Mutating an antibody Fv against a Psychromonas N-acetyltransferase

Target, an N-acetyltransferase from Psychromonas: MLQLLKAKAYELKKLADFYAVCGYGGTFNSDDTVFYILQDNKLCAVVRIASEQGIPVLRGMQVLPHLRGQHIGKELLKYMMSKLSPNQLPCYCLPHSHLINFYGEAGFVIAEPSNTPEFLIKRKQSYLQQGLKIELMVKN

Starting Fv, numbered sequentially along each chain (H: marks heavy-chain residues, L: light-chain residues, and no prefix the target's): VH: QVQLQESGPGLVEPSGTLSLTCAVSGGSGSDYFLATWVRQTPGTGLEWIGEIYSNGITNYNPSLKSRVTISVDKSKNQFSLKLSSVIAADTAAYYCARQELFSEDTLYWGQGTLVTVSS VL: DIQMTQSPSSLSASVGDRVSITCRASQNIYSFLNWYQQKPGKAPKLLINAATYLQSGVPSRVSGSGSGTDFTLTISSLQSEDFATYYCQQDYSKSRTFGQGTKVEIK

Computed backbone of the complex, before any changes:
Amino acid sequence: MLQLLKAKAYELKKLADFYAVCGYGGTFNSDDTVFYILQDNKLCAVVRIASEQGIPVLRGMQVLPHLRGQHIGKELLKYMMSKLSPNQLPCYCLPHSHLINFYGEAGFVIAEPSNTPEFLIKRKQSYLQQGLKIELMVKN
Amino acid sequence: QVQLQESGPGLVEPSGTLSLTCAVSGGSGSDYFLATWVRQTPGTGLEWIGEIYSNGITNYNPSLKSRVTISVDKSKNQFSLKLSSVIAADTAAYYCARQELFSEDTLYWGQGTLVTVSS
Amino acid sequence: DIQMTQSPSSLSASVGDRVSITCRASQNIYSFLNWYQQKPGKAPKLLINAATYLQSGVPSRVSGSGSGTDFTLTISSLQSEDFATYYCQQDYSKSRTFGQGTKVEIK
């Protein structure tokens, strides 16, 4: 039984502990918008929208390793998209290239460089310099 | 219903190694947890020593990091603290704590154990 | 590393008094601030997490406020069970630093 929830401020530290257990190095600011799923009352997936230089950026889509491949991430992404306010659009993400179709099903498209904040373009370039295969996507 | 109990030698010689074990009993705890060691000296109050997550990731107090090792043994439901090269200032009450993660369980504490560093 | 400074280090008060304890972080920790109570010979007890969120079973006379670098624990009308040492702790960083403590003693 899946419960899809928006995090309250006092839950953020426990969600950061979830990232640690997943081996994900991301952190929260208290003004991040965070969504999570409980399966049978147990936390199993987390995602957030950070405000970076005033720009909404989707970050930290994590599902417990033994639950991956069961569409939990897709359900969480759908829920998050249904809860976005107009001021949280356009929203950007920088997924690994093999996840383009996953985010594409939620309405993300490859971002046009001329319409994309420069700090995100530089971030993609930094990831590519590290040997990572990253795309820059946007939902309008 | 979850209970934690510290154990180990109460007296350690200077330059030796302080070694403590925290045994966890009771409850059907999560496979996901955060285990913590804290100490308290009469003059300094509470000092966080470090922590270990159920997946083995550790974080240590920077002032102790060169001397501290925290480990977990899931098969025995125990976690441990080793502090090497001890000095008199390491004399303290040592507490273990455990937080069950991803459930609504509370933070559980041991009773504390005094370790004295003396020749 | 994030330093946590509590003030005062001790105070004397009577039952019914209002007391406030302050805690200052050396850098912005947002609202990642916990308050603990500890009585002699006992393990610490978590009172408040996330600066203001009262834990289950903690009486409503206990409250927390603040964000960023400056935080306050307030007990609006002291009771006999409130005489203890209080600690703030940041959990924004991976180091989870405690303040030095504030001893609340009976006058």

All structures and effects described here are model predictions, and none has been checked by experiment.

What happens when H:Glu100 goes to Asp in CDR-H3 and L:Asp91 to Ala in CDR-L3?

Prediction: The variant is far less likely to bind, by the model, which cannot place it reliably on the target. L:Asp91 lay against Lys13 and hydrogen-bonded to it through its backbone, while H:Glu100 had no lasting contact. Removing an acid beside a lysine may hurt, but either mutation could be responsible.

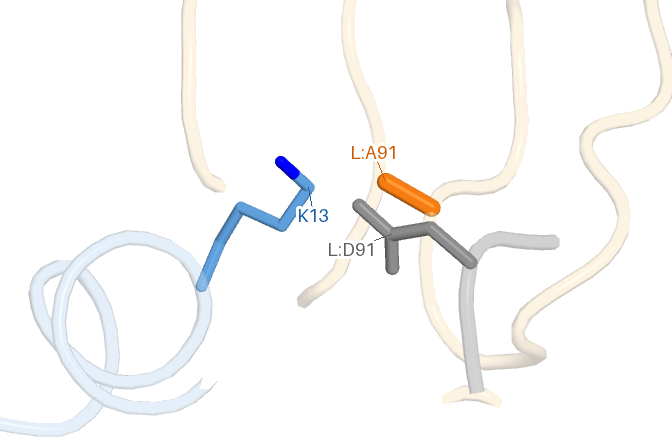
L:Asp91 to Ala beside Lys13, with the old side chain gray, the new one orange and the target blue. Each close-up shows one of several predicted models, with close polar atoms joined by dashes; a bond that most other predictions lack is treated as absent in the text.

How does the design respond to H:Tyr53 to Phe in CDR-H2, with L:Arg96 to Glu in CDR-L3?

Prediction: The modelled interface deteriorates. Without its hydroxyl, H:Phe53 still rests on Asp17 and Ala20 but loses the hydrogen bond to Asp17 and the contact with Val21. L:Glu96 trades a salt bridge with Asp17 for one with Lys13. Asp17 thus loses two polar partners at once, a plausible cause.

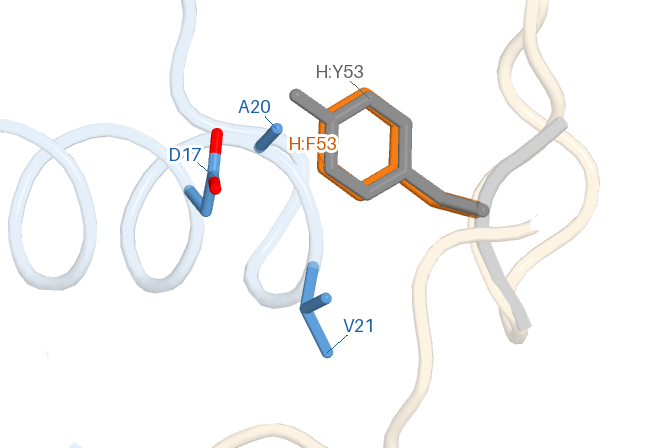
H:Tyr53 to Phe, with Asp17, Ala20 and Val21.

What about framework residue L:Asn49 to Asp, together with L:Asp91 to Tyr?

Prediction: Predicted affinity is about unchanged, and the parent sequence stays. L:Asp49 gives up a hydrogen bond to the Tyr10 backbone. L:Tyr91 still leans on Lys13 but without the backbone hydrogen bond, and the L:Arg96 salt bridge with Asp17 disappears. The contacts do not explain why these losses cost so little.

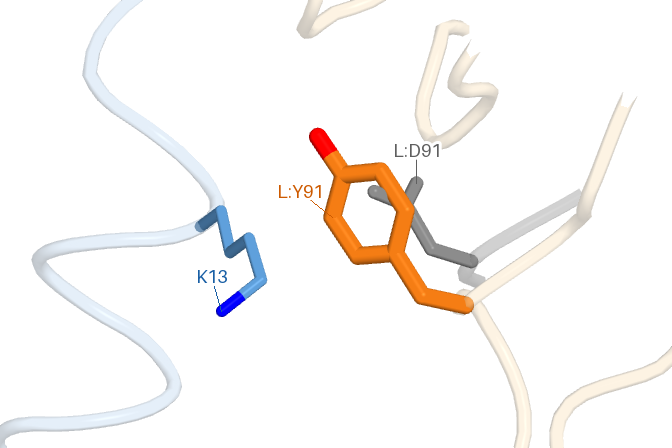
L:Asp91 to Tyr, next to Lys13.

Does it matter if H:Ser54 goes to Asn in CDR-H2 and L:Tyr92 to Phe in CDR-L3?

Prediction: The modelled interface is much the same, so neither is kept. H:Asn54 grazes Val21 just as the serine did, and L:Phe92 loses only glancing contacts with Phe28 and Asn29. Both positions appear peripheral in this design.

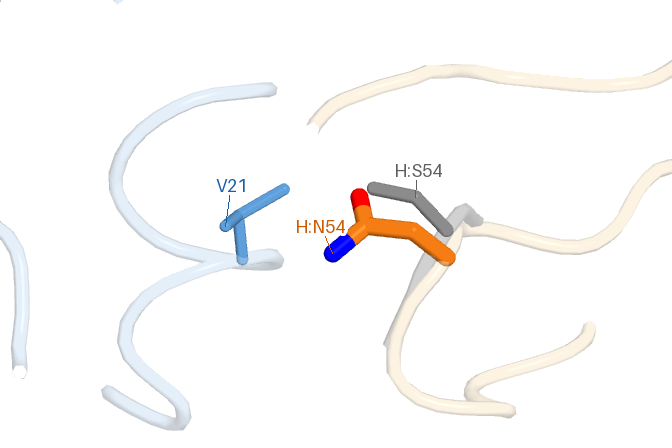
H:Ser54 to Asn, near Val21.

What follows from H:Ser103 to Glu in CDR-H3 and L:Tyr53 to His in CDR-L2?

Prediction: The pair is computed to be favorable and enters the parent sequence. H:Glu103 just reaches Lys42, where the serine had no steady partner, and L:His53 keeps a ring against Tyr10. Attraction between the new acid and the lysine may help, although the contact is faint and H:Phe102 loses its backbone hydrogen bond with Leu43.

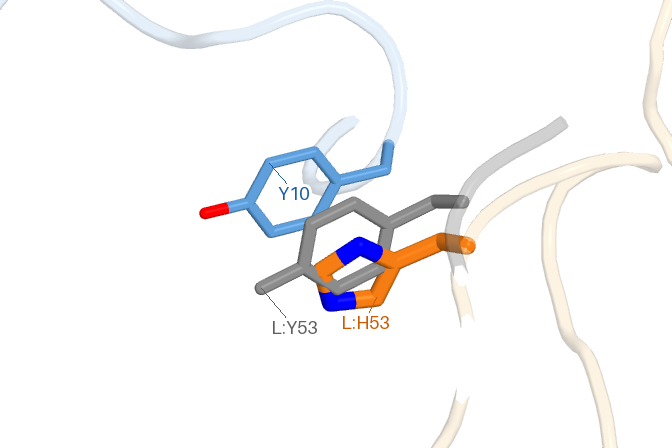
L:Tyr53 to His, against Tyr10.

What is the effect of H:Tyr53 to Glu, L:Tyr30 to Trp in CDR-L1, and L:Asn49 to Lys?

Prediction: This is expected to be a much weaker binder, and no dependable complex emerges. H:Tyr53 had hydrogen-bonded to Asp17 and covered Ala20 and Val21; glutamate would remove the ring and set one acid against another. L:Tyr30 had touched Ser30 and L:Asn49 had bonded to the Tyr10 backbone, so those mutations may contribute too.

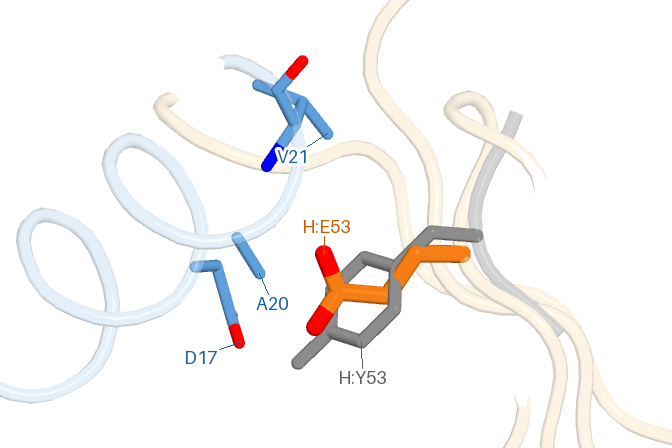
H:Tyr53 to Glu, overlaid on the parent's pose, with Asp17, Ala20 and Val21.

How do H:Tyr32 to Lys in CDR-H1, L:Phe32 to Leu in CDR-L1, and L:Asp91 to Asn fare together?

Prediction: They are computed to be highly unfavorable, leaving the binding geometry uncertain. H:Tyr32 had spanned Val21, Leu64 and His66, hydrogen-bonding to the histidine, and a flexible, charged lysine seems a poor substitute. The other two mutations remove a ring from Leu12 and Lys13 and a negative charge from beside Lys13. Their separate costs are unknown.

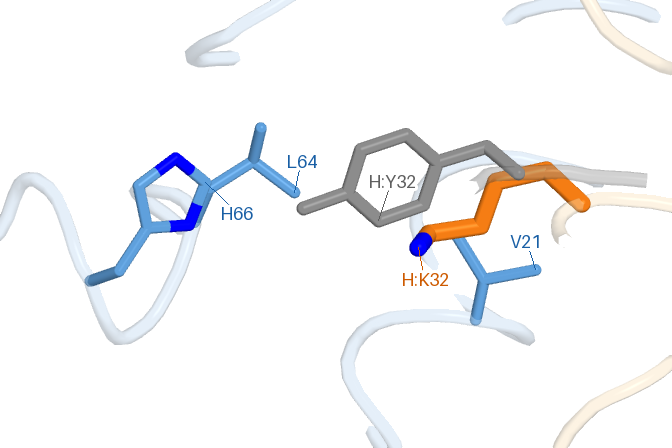
H:Tyr32 to Lys, with Val21, Leu64 and His66.

What if H:Leu34 in CDR-H1 and H:Gln99 in CDR-H3 both go to Arg, and L:Tyr30 to Gln?

Prediction: Predicted affinity increases, and all three join the parent sequence. Neither heavy-chain position had a stable contact before; now H:Arg34 forms a salt bridge with Asp17 and H:Arg99 brushes it. Where L:Tyr30 simply rested on Ser30, the glutamine hydrogen-bonds to Asn29 and Ser30, including the Ser30 backbone. H:Phe102 also regains its bond with Leu43. Positive charge near the acid and an amide near the polar loop may both help.

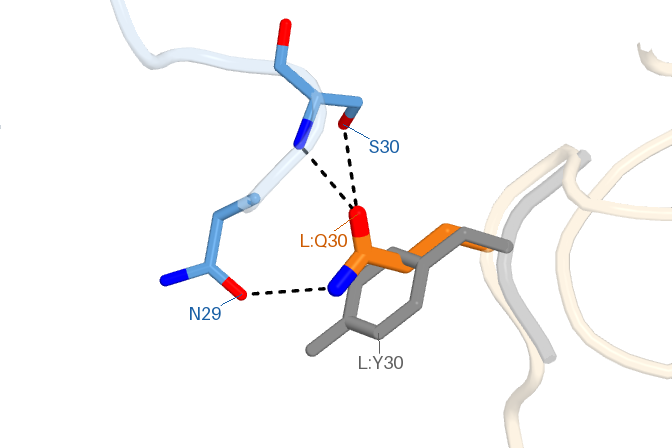
L:Tyr30 to Gln, with Asn29 and Ser30.

Where do H:Arg34 to Lys, H:Ser54 to Arg and L:Phe32 to Thr leave the design?

Prediction: The modelled interface deteriorates sharply. H:Lys34 preserves the Asp17 salt bridge, and H:Arg54 loses only a light touch on Val21. Small L:Thr32, however, no longer reaches Leu12 or Lys13, and nearby L:Gln30 sheds hydrogen bonds. The missing ring is the likeliest cause, and a new salt bridge from L:Asp91 to Lys13 does not compensate.

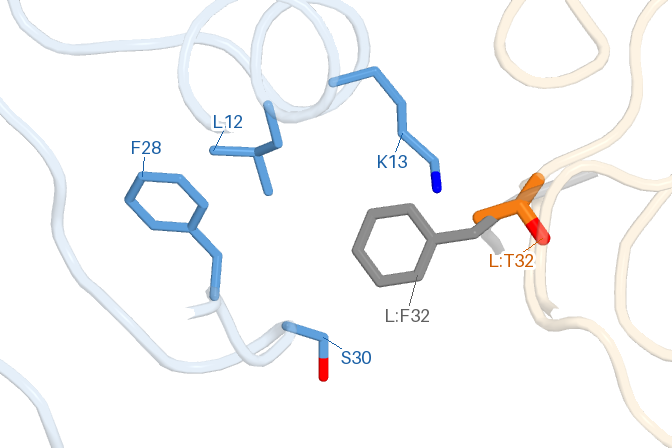
L:Phe32 to Thr, with Leu12, Lys13, Phe28 and Ser30.

What comes of L:Ala50 to Asp in CDR-L2, paired with L:Tyr92 to Phe?

Prediction: The variant is less likely to bind, by the model. L:Asp50 stays against Tyr10, putting a charge where a methyl group met the ring. L:Phe92 loses a backbone hydrogen bond that the tyrosine makes to Lys13 in this parent, and H:Phe102 slips off Phe18 and Val21. Since L:Phe92 was tolerated earlier, suspicion leans toward the aspartate, though the background has changed.

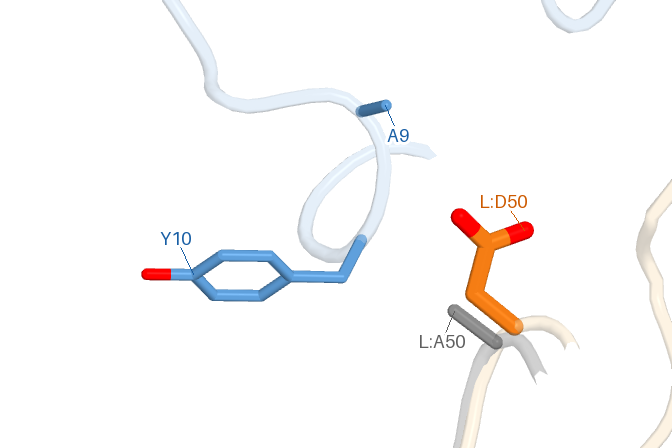
L:Ala50 to Asp, with Ala9 and Tyr10.

And H:Tyr32 to Arg, combined with L:Asp91 to Tyr?

Prediction: Predicted affinity decreases steeply. H:Arg32 only skims Leu64 and His66, losing both Val21 and the hydrogen bond. L:Tyr91 remains against Lys13, but H:Arg34 and L:Arg96 now sit near that lysine's like charge. An earlier round tolerated L:Tyr91, which points toward the loss of H:Tyr32, although removing the acid may matter more with the added arginines.

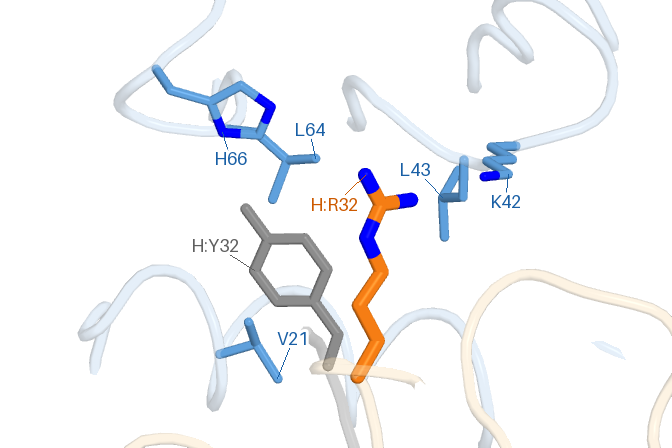
H:Tyr32 to Arg, with Val21, Lys42, Leu43, Leu64 and His66.

What do H:Phe102 to Asn in CDR-H3 and L:Phe32 to Val do?

Prediction: Together they are computed to be very unfavorable. H:Phe102 had nestled against Asp17, Phe18, Val21 and Leu43, its backbone bonded to that of Leu43. The asparagine makes only fleeting contacts with Lys14 and the stretch from Asn41 to Leu43, while L:Val32 leaves Leu12 and hardly reaches Lys13. Both mutations strip away nonpolar surface, which probably accounts for the drop.

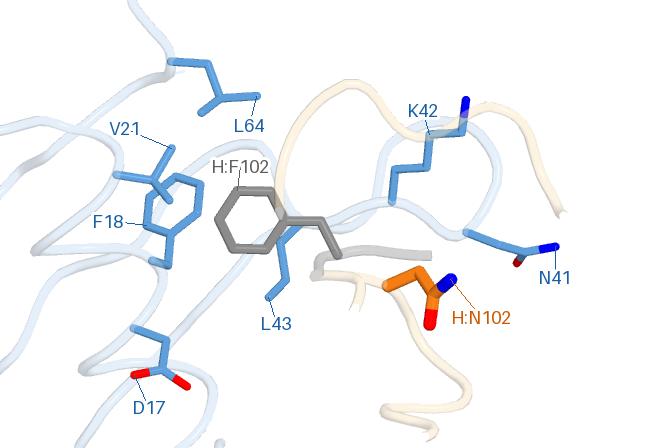
H:Phe102 to Asn, with Asp17, Phe18, Val21, Leu43 and neighboring target residues.

What results when H:Leu101 and H:Phe102 in CDR-H3 both go to Met, and L:Lys94 in CDR-L3 to Leu?

Prediction: The variant is about as likely to bind as the parent sequence, by the model, and is set aside. H:Met101 takes over the phenylalanine's contacts, including the Leu43 backbone bond, while H:Met102 moves onto Lys42. L:Leu94 loses only a marginal contact with Gly25. The hydrophobic patch apparently accepts a nonaromatic side chain from either position.

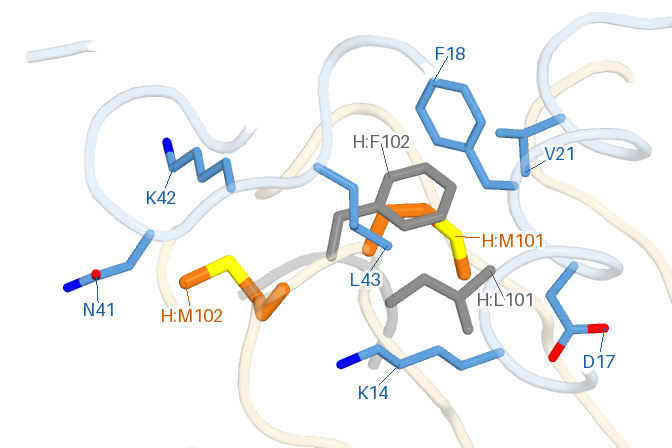
H:Leu101 and H:Phe102 to Met, with Asp17, Phe18, Val21, Lys42, Leu43 and neighboring target residues.

How about H:Leu101 to Ile with H:Phe102 to Leu?

Prediction: This is expected to be a stronger binder, and it becomes the parent sequence. H:Ile101 extends from Asp17 onto Phe18 and Val21. H:Leu102 covers Phe18, Leu43 and now Leu64, retaining the backbone bond with Leu43. H:Arg99 also gains a salt bridge with Asp17 and settles against Lys14. Two branched side chains sharing the patch seem to fit better than one dominant ring.

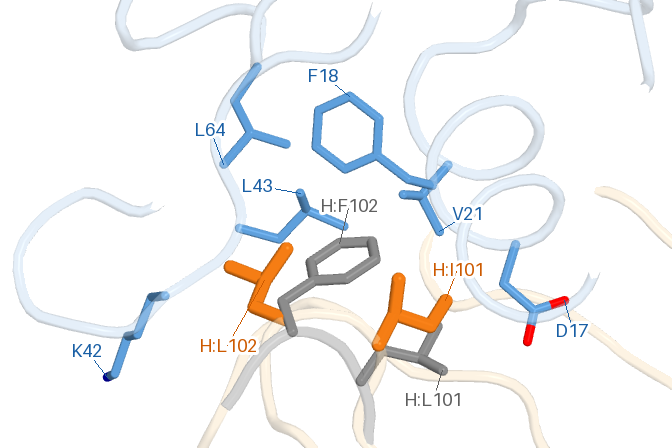
H:Leu101 to Ile and H:Phe102 to Leu, with Asp17, Phe18, Val21, Lys42, Leu43 and Leu64.

What happens with H:Glu104 to Asp in CDR-H3 and L:Arg96 to Val?

Prediction: Predicted affinity hardly moves, and the parent sequence is retained. H:Asp104 loses a faint contact with Lys14, which H:Asp105 now touches. L:Val96 cannot form the Asp17 salt bridge, but H:Arg34 and H:Arg99 already pair with that acid, perhaps making a third arginine redundant.

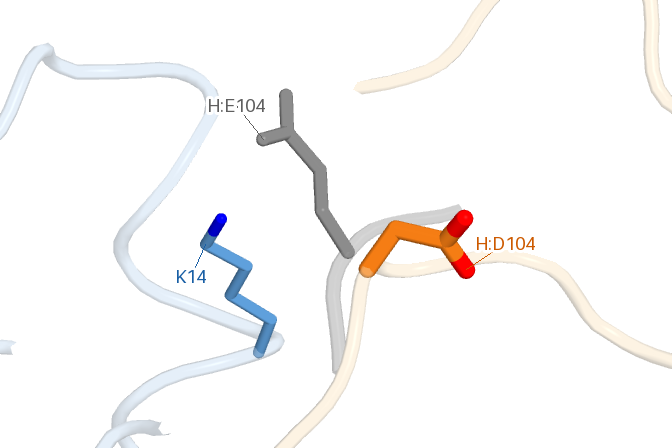
H:Glu104 to Asp, near Lys14.

The best design overall carries H:Leu34 to Arg, H:Gln99 to Arg, H:Leu101 to Ile, H:Phe102 to Leu, H:Ser103 to Glu, L:Tyr30 to Gln and L:Tyr53 to His. Its interface is modelled with confidence, and it is expected to be a far stronger binder than the starting Fv.

Its sequence: VH: QVQLQESGPGLVEPSGTLSLTCAVSGGSGSDYFRATWVRQTPGTGLEWIGEIYSNGITNYNPSLKSRVTISVDKSKNQFSLKLSSVIAADTAAYYCARREILEEDTLYWGQGTLVTVSS VL: DIQMTQSPSSLSASVGDRVSITCRASQNIQSFLNWYQQKPGKAPKLLINAATHLQSGVPSRVSGSGSGTDFTLTISSLQSEDFATYYCQQDYSKSRTFGQGTKVEIK

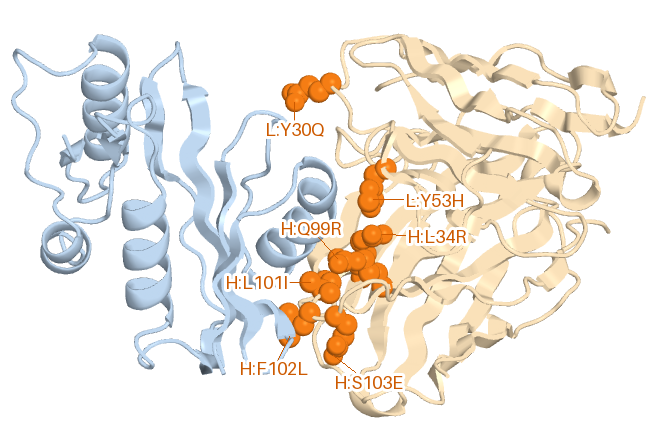
The final complex, with the target pale blue, the binder pale orange and the mutated side chains as orange spheres.

What does this target want from a binder?

The predictions favor surrounding Asp17, on its helix, with positive charge from H:Arg34 and H:Arg99 and a hydrogen bond from H:Tyr53. For the patch formed by Phe18, Val21, Leu43 and Leu64, they favor branched hydrophobic residues at H:101 and H:102, with a backbone bond to the Leu43 strand. They also favor keeping the rings of H:Tyr32 against Val21, Leu64 and His66, and of L:Phe32 against Lys13. Around the rim, the best design pairs H:Glu103 with Lys42, L:Gln30 with Asn29 and Ser30, L:Asp91 with Lys13, and L:Ala50 and L:His53 with Tyr10.

The model disfavors variants with a basic residue at H:32, a smaller nonaromatic one at L:32, asparagine at H:102, no tyrosine at H:53, or an acid at L:50. Because every round combined mutations, these preferences for single positions remain inferences.